A leucine lay near the middle of the helical surface addressed in this study, with a phenylalanine and an isoleucine about one turn away on either side. The target was a Rapsyn myristoylation/linker region N-terminal domain-containing protein from Salmonidae, possibly a single domain of it, and the binder was a nanobody. All structures and binding outcomes described here were computed, not measured.

Target: MGQDQTKQQVEKGLKLYQANQTDKALHVWTKVLEKTSDPGGKFRVLGCLITAHSEMGKYKEMLKVKQRERESPCQIH

Starting nanobody: QVQLVESGGGSVQAGGSLRLSCAASGNVSNLLLMGWFRQGPGKEREGVASIDLSGGSTYYTDSVKGRFTISQDNAKNTIYLQMNSLKPEDTAMYFCAGITRRPSGGSGGIPRAYWGRGTQVTVSS

Modelled complex:
């Protein structure tokens, strides 16, 4: 996969991610990582994947905090 | 599971040097790509450098080119970031990150991402 195609596919993933189609975005970026030889493309995909996984982790942590608040009667928001 | 542990942070005067290390443990044979990210005070996390563990090819963000060098020691499952000519703008928490091709015990074909807890770098003028 060349530099121009890599850039196009990274941007395709970004559009899908911005449209809340996270699973599709992850799939697109996975294909870029597998097929590109462009180090800059790999760098960009690393950033995209870390960001996506971090946001999913923040949501899971938020749900855990909400559950702990229901189980701890002295908690205040 | 992969665990990433950073070390080598500290305080240094502008113009100085530091070397960060990131040791990987667990199911490390599946690591494809590793890199460094940083987050300065009041800033979003940004990529700094990456290395492809199979071929050794590297990439750097523009602000660190010529000053920072990423490298690997495959025998120790460790990557390094040599930081020279440090500037106050380089002050940040530095995180190691990595991507596996096949997550341990996971389903699907999506790579798993891992990152460490970070190591602080402070550059004084």

Numbering runs sequentially along each chain, not by an antibody scheme. The leucine was target L46, flanked by F43 and I50. The nanobody initially covered this patch with its CDR loops and framework residues F37 and W115, while its D52 formed a salt bridge with target K42.

## I99V

The CDR3 replacement I99V scored above the starting design and was carried forward. Valine, one carbon shorter, kept isoleucine's packing against target L46 and L49. Binder R102 also gained contact with target T30 and a salt bridge to E34, so the smaller side chain may have let the loop settle closer.

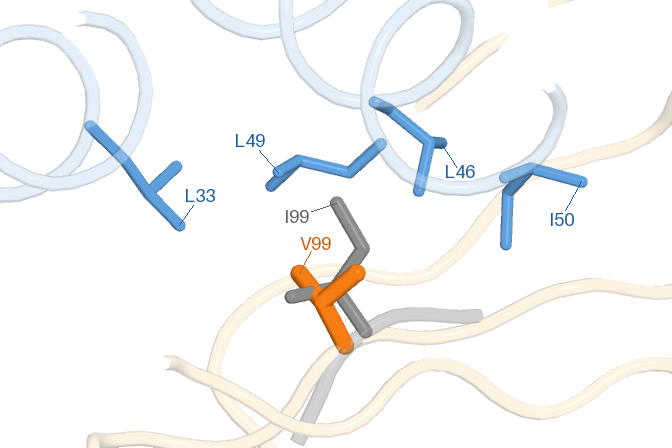
I99V beside target L46 and L49, with the old side chain gray, the new one orange and target residues blue. Throughout, dashed lines are the polar contacts of just the one model drawn; only those that persist from model to model count as bonds in the text.

## L33E

With L33E in the binder's CDR1, computed binding went down, and the mutant was set aside. Glutamate retained leucine's contacts with target K42 and L46 and reached target L33, but formed no salt bridge with the lysine. An unpaired charge among leucines probably cost more than the added contact returned.

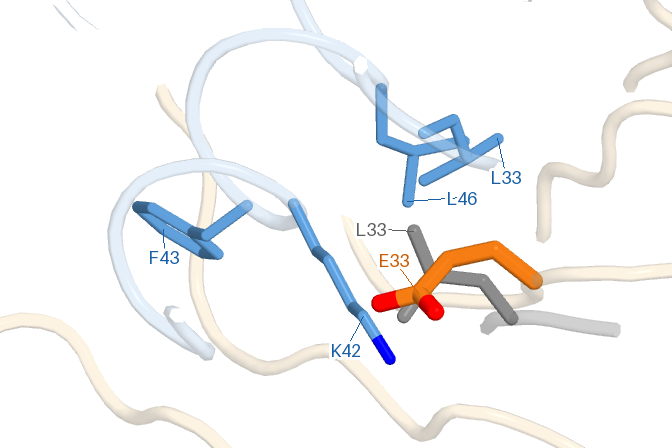
Binder L33E near target L33, K42 and L46.

## G35F/G98L

G35F/G98L, in CDR1 and CDR3, ranked far worse than the best design so far. Both glycines had only grazed the target. F35 now packed against target L46 and I50, while L98 found no lasting partner. The pose shifted, and binder F37 lost target L46 and G47. One or both side chains may have fitted poorly in the original arrangement.

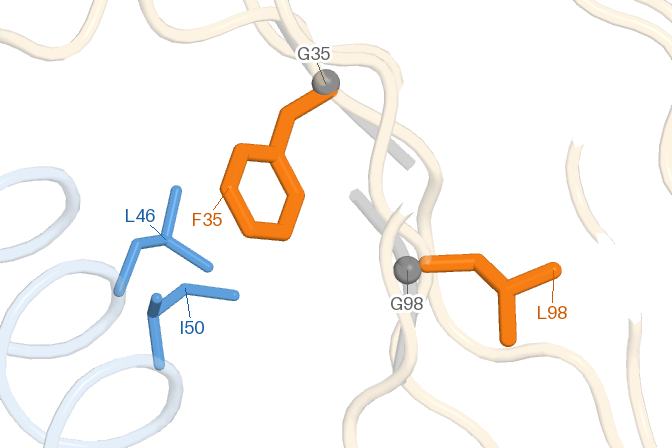
G35F/G98L with target L46 and I50, the old binder overlaid on the new pose.

## G35Q/S50Y/A113V

G35Q/S50Y/A113V, one replacement in each CDR, was predicted to destabilize the complex greatly. Q35 reached target F43 and L46, Y50 extended serine's contact with F43 to P39, K42 and L46, and V113 kept alanine's partners, I50 and H53. However, binder L33, F37 and V99 each lost a contact, suggesting that the combined bulk displaced existing packing.

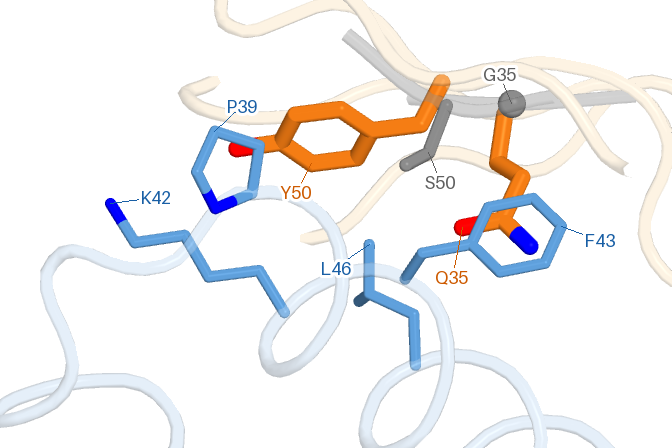
S50Y and G35Q against target P39, K42, F43 and L46.

## V99L/T100V

The CDR3 mutant V99L/T100V scored far below the best design so far. No reliable binding arrangement emerged, so there were no new contacts to interpret. V99 had rested on target L46 and L49 while T100 had no stable partner, which made position 99 the likelier cause, although the pair could not establish this.

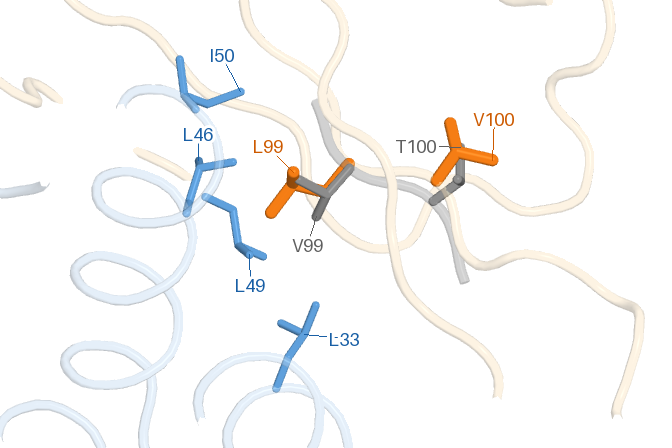
V99L/T100V superposed on the earlier pose, near target L46 and L49.

## L33M/S50F/D52N

Computed binding fell sharply for L33M/S50F/D52N, spanning CDR1 and CDR2, and the mutant could not be placed with confidence. Binder L33 had touched target K42 and L46, S50 had met F43, and D52 had paired with K42. Neutral asparagine cannot form that salt bridge, but the three effects were inseparable.

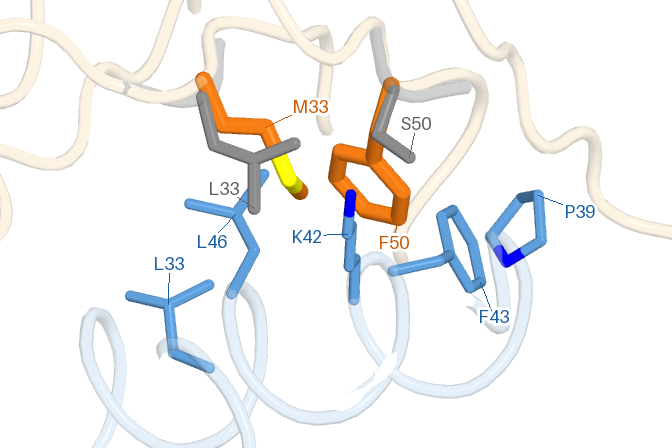
Binder L33M and S50F overlaid on the earlier pose, beside target K42, F43 and L46.

## Y59K/P111A

Y59K/P111A, in CDR2 and CDR3, was expected to enhance affinity and became the best design so far. Lysine preserved tyrosine's packing on target P39, G40 and F43. A111 stayed against target T30, exchanging proline's backbone hydrogen bond with H53 for one with T30. Binder V99 gained target L33, and A113 gained L49. Removing proline frees a backbone NH and may have relaxed the loop, though neither replacement was tested alone.

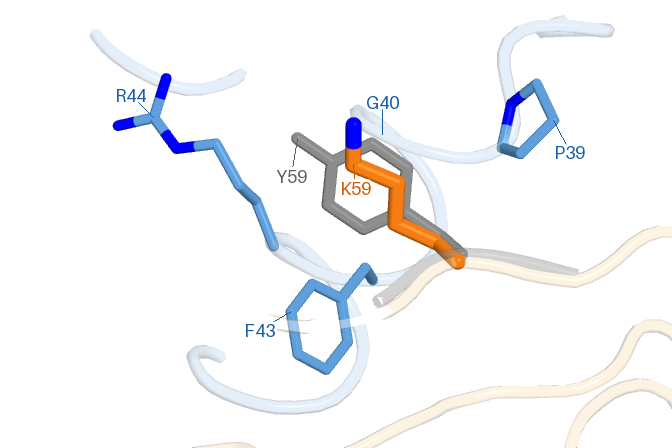
Y59K alongside target P39, G40 and F43.

## G98H/V99T

G98H/V99T in CDR3 ranked worse and was not retained. Histidine, like glycine, merely brushed target L46. Threonine kept target L33 but lost L46 and L49, and binder R102 lost its salt bridge. Threonine resembles valine in shape, so its hydroxyl may have suited the leucines poorly, although H98 could also have disturbed the loop.

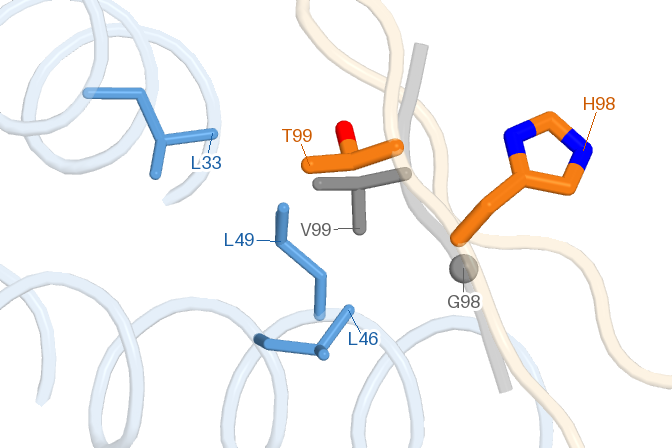
V99T and G98H near target L33, L46 and L49.

## A113Q

A113Q in CDR3 was expected to reduce affinity severely. Alanine had nestled against target L49, I50 and H53. The mutant adopted a different pose, with glutamine on target I76 near the C terminus. The original site apparently could not accommodate the longer side chain.

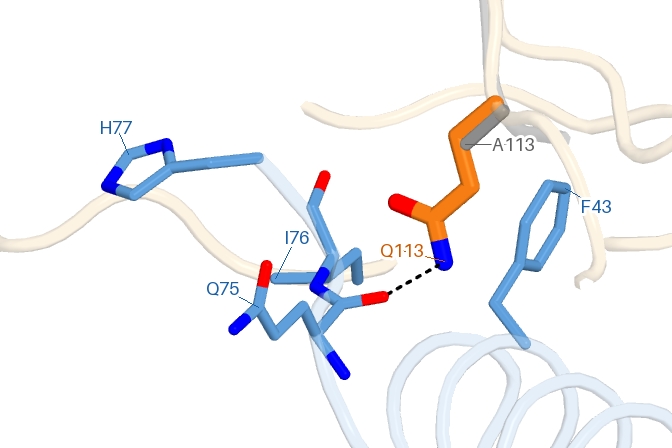
A113Q near target Q75, I76 and H77, the old binder overlaid on the new pose.

## A113Y

At the same position, A113Y scored far below the best design so far. Tyrosine packed on target L33, L46, L49 and H53 and hydrogen-bonded to the histidine. Yet the pose shifted, binder L33 left target L46, and the salt bridge from binder D52 to target K42 broke. The ring seemed to win its contacts at its neighbours' expense.

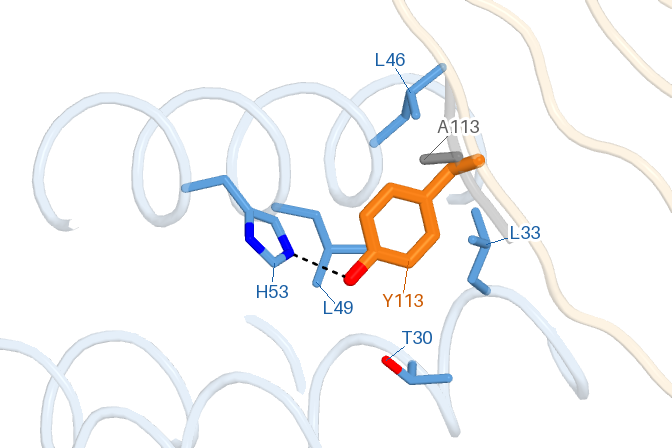
A113Y among target L33, L46, L49 and H53, with the old binder superposed on the new pose.

## M34L/R112T

Computed binding went down with M34L/R112T, in CDR1 and CDR3. The original residues had lightly touched target L46 and H53, respectively, and neither replacement held a contact. Binder V99 lost target L49 and A113 lost H53, despite gains by binder F37 and A97. Any effect was probably indirect, through the positioning of the loops.

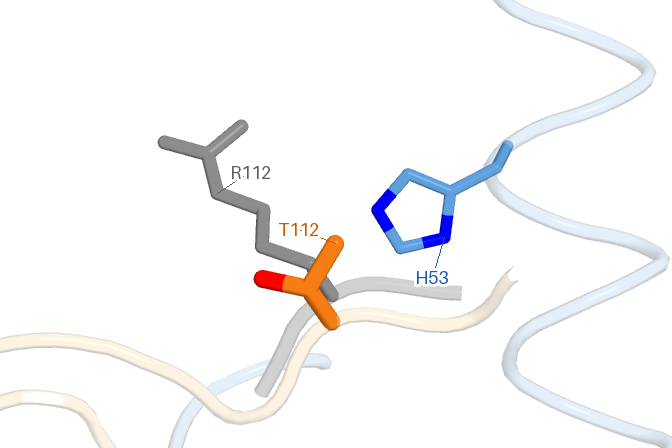
R112T beside target H53.

## T100V/R102E

T100V/R102E in CDR3 ranked about level with the best design so far, which was kept. Position 100 lost a marginal contact with target L33, and the charge reversal removed arginine's packing on target T30 and salt bridge with E34. Either these mattered little, or new contacts from framework F37 and R45 compensated.

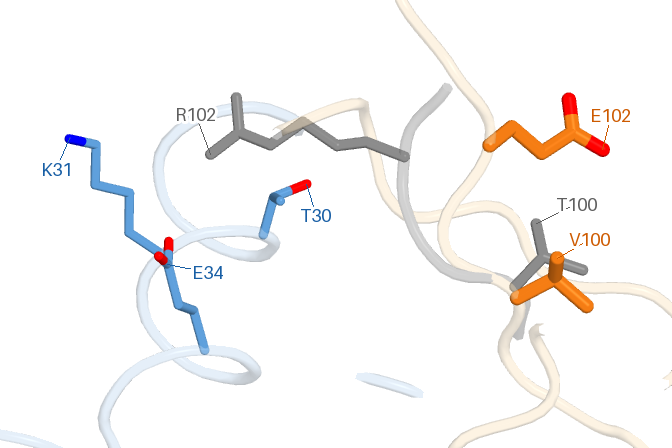
R102E and T100V near target T30, K31 and E34.

## L32F/S57H/A113D

L32F/S57H/A113D, touching all three CDRs, was predicted to destabilize the complex strongly and gave no dependable pose. Binder L32 had packed on target L33, and S57 had skimmed P39. Aspartate replaced the alanine facing target L49, I50 and H53 with a larger, charged group, a plausible but unisolated cause.

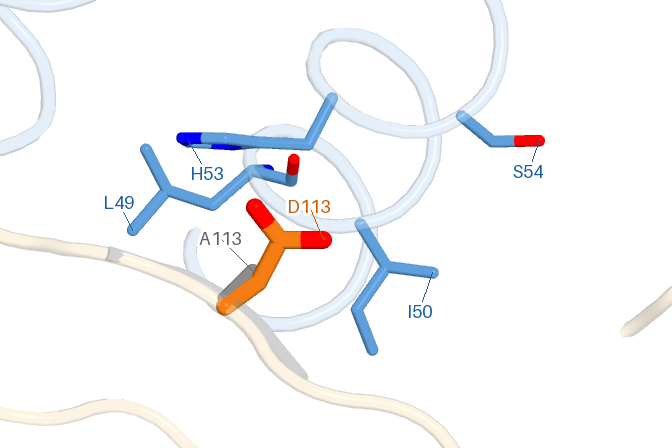
A113D laid onto the earlier pose, facing target L49, I50, H53 and S54.

## D52W/G108H

D52W/G108H, in CDR2 and CDR3, ranked far worse. Tryptophan packed on target L33 and K42 but could not supply aspartate's salt bridge, and binder L32 lost target L33. H108 preserved glycine's backbone hydrogen bond to target H27. The contacts therefore pointed toward position 52, without excluding a cost at 108.

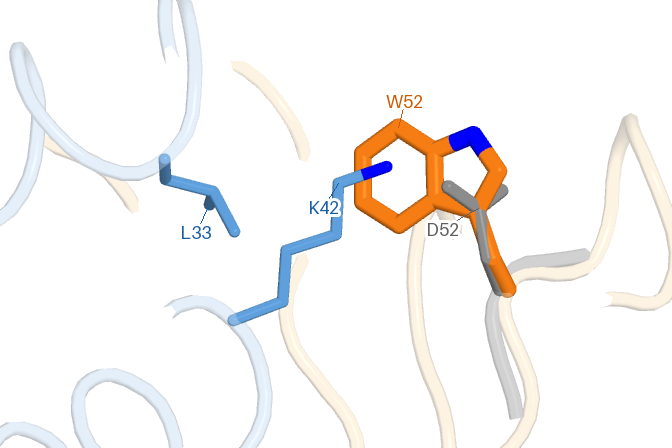
D52W against target L33 and K42.

## V99L

On its own, V99L in CDR3 sent computed binding steeply down. Leucine kept target L33 and L46 but lost L49, while binder L32 and K59 also shed contacts. Since isoleucine had been tolerated, shape probably mattered more than size: valine and isoleucine branch next to the backbone, and leucine one carbon further out.

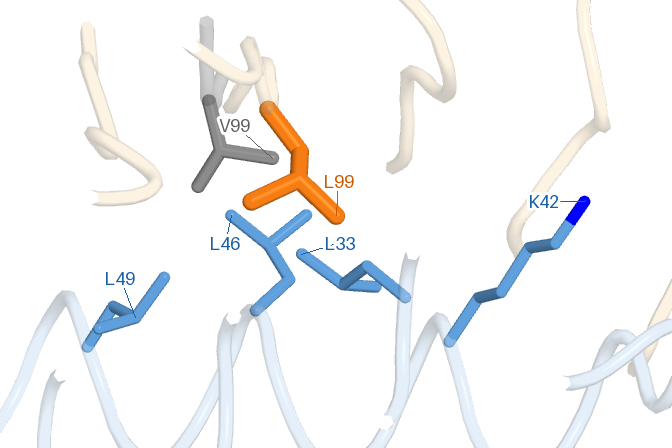
V99L among target L33, K42, L46 and L49.

## G35R/K59Y/P103S

G35R/K59Y/P103S, one replacement per CDR, scored above the best design so far and was adopted. Where glycine had grazed target L46, arginine packed on L46 and I50 and hydrogen-bonded to the backbone of F43. The restored Y59 touched only target F43, and position 103 still had no stable partner. Binder F37 lost its packing, and R45 approached the like-charged target K58. Arginine's flexible stem and polar tip may have offered a fit that phenylalanine and glutamine did not, but all three came with other replacements.

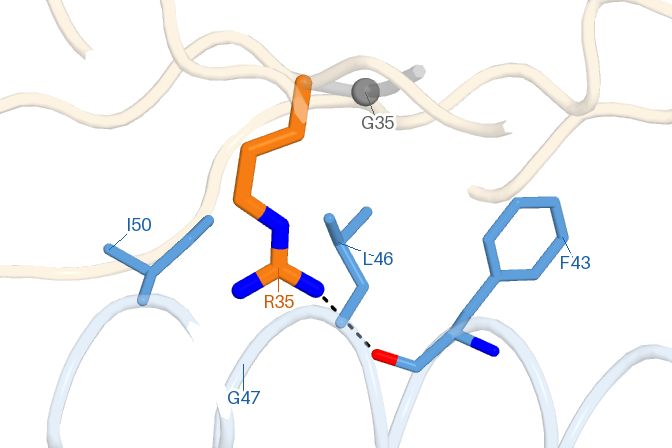
G35R with target F43, L46, G47 and I50.

## The resulting design

That last mutant was the best overall. It differed from the start by G35R/I99V/P103S/P111A, ranked far better, and had a confidently predicted interface.

Final nanobody: QVQLVESGGGSVQAGGSLRLSCAASGNVSNLLLMRWFRQGPGKEREGVASIDLSGGSTYYTDSVKGRFTISQDNAKNTIYLQMNSLKPEDTAMYFCAGVTRRSSGGSGGIARAYWGRGTQVTVSS

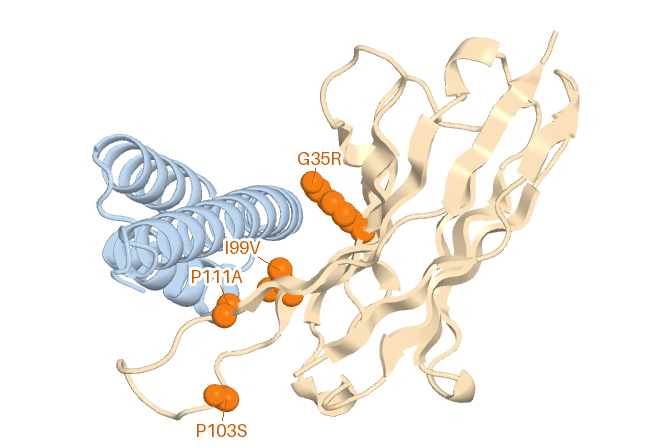
The final complex, with the target pale blue, the binder pale orange and side chains differing from the start as orange spheres.

## What the target asked of a binder

The predictions favored close, economical packing over target L46, L49, I50 and H53. Binder position 99 was best served by nonpolar, beta-branched valine, position 113 by small alanine, and position 33 by leucine rather than glutamate. Binder A97 and W115 completed this cover, while S50 and Y59 met target F43.

Polar groups were favored where they had partners: binder D52 with target K42, and the backbone of A111 with target T30 and H53. Arginine at 35, bonded to the target backbone, belonged to the best combination, though its own contribution was not isolated. The salt bridge from binder R102 to target E34 appeared dispensable.

The predictions argued against leucine at 99, larger residues at 113, unpaired charge at 33 and, less certainly, replacing G98 or D52. Added contacts were repeatedly a poor bargain when they displaced the packing around them.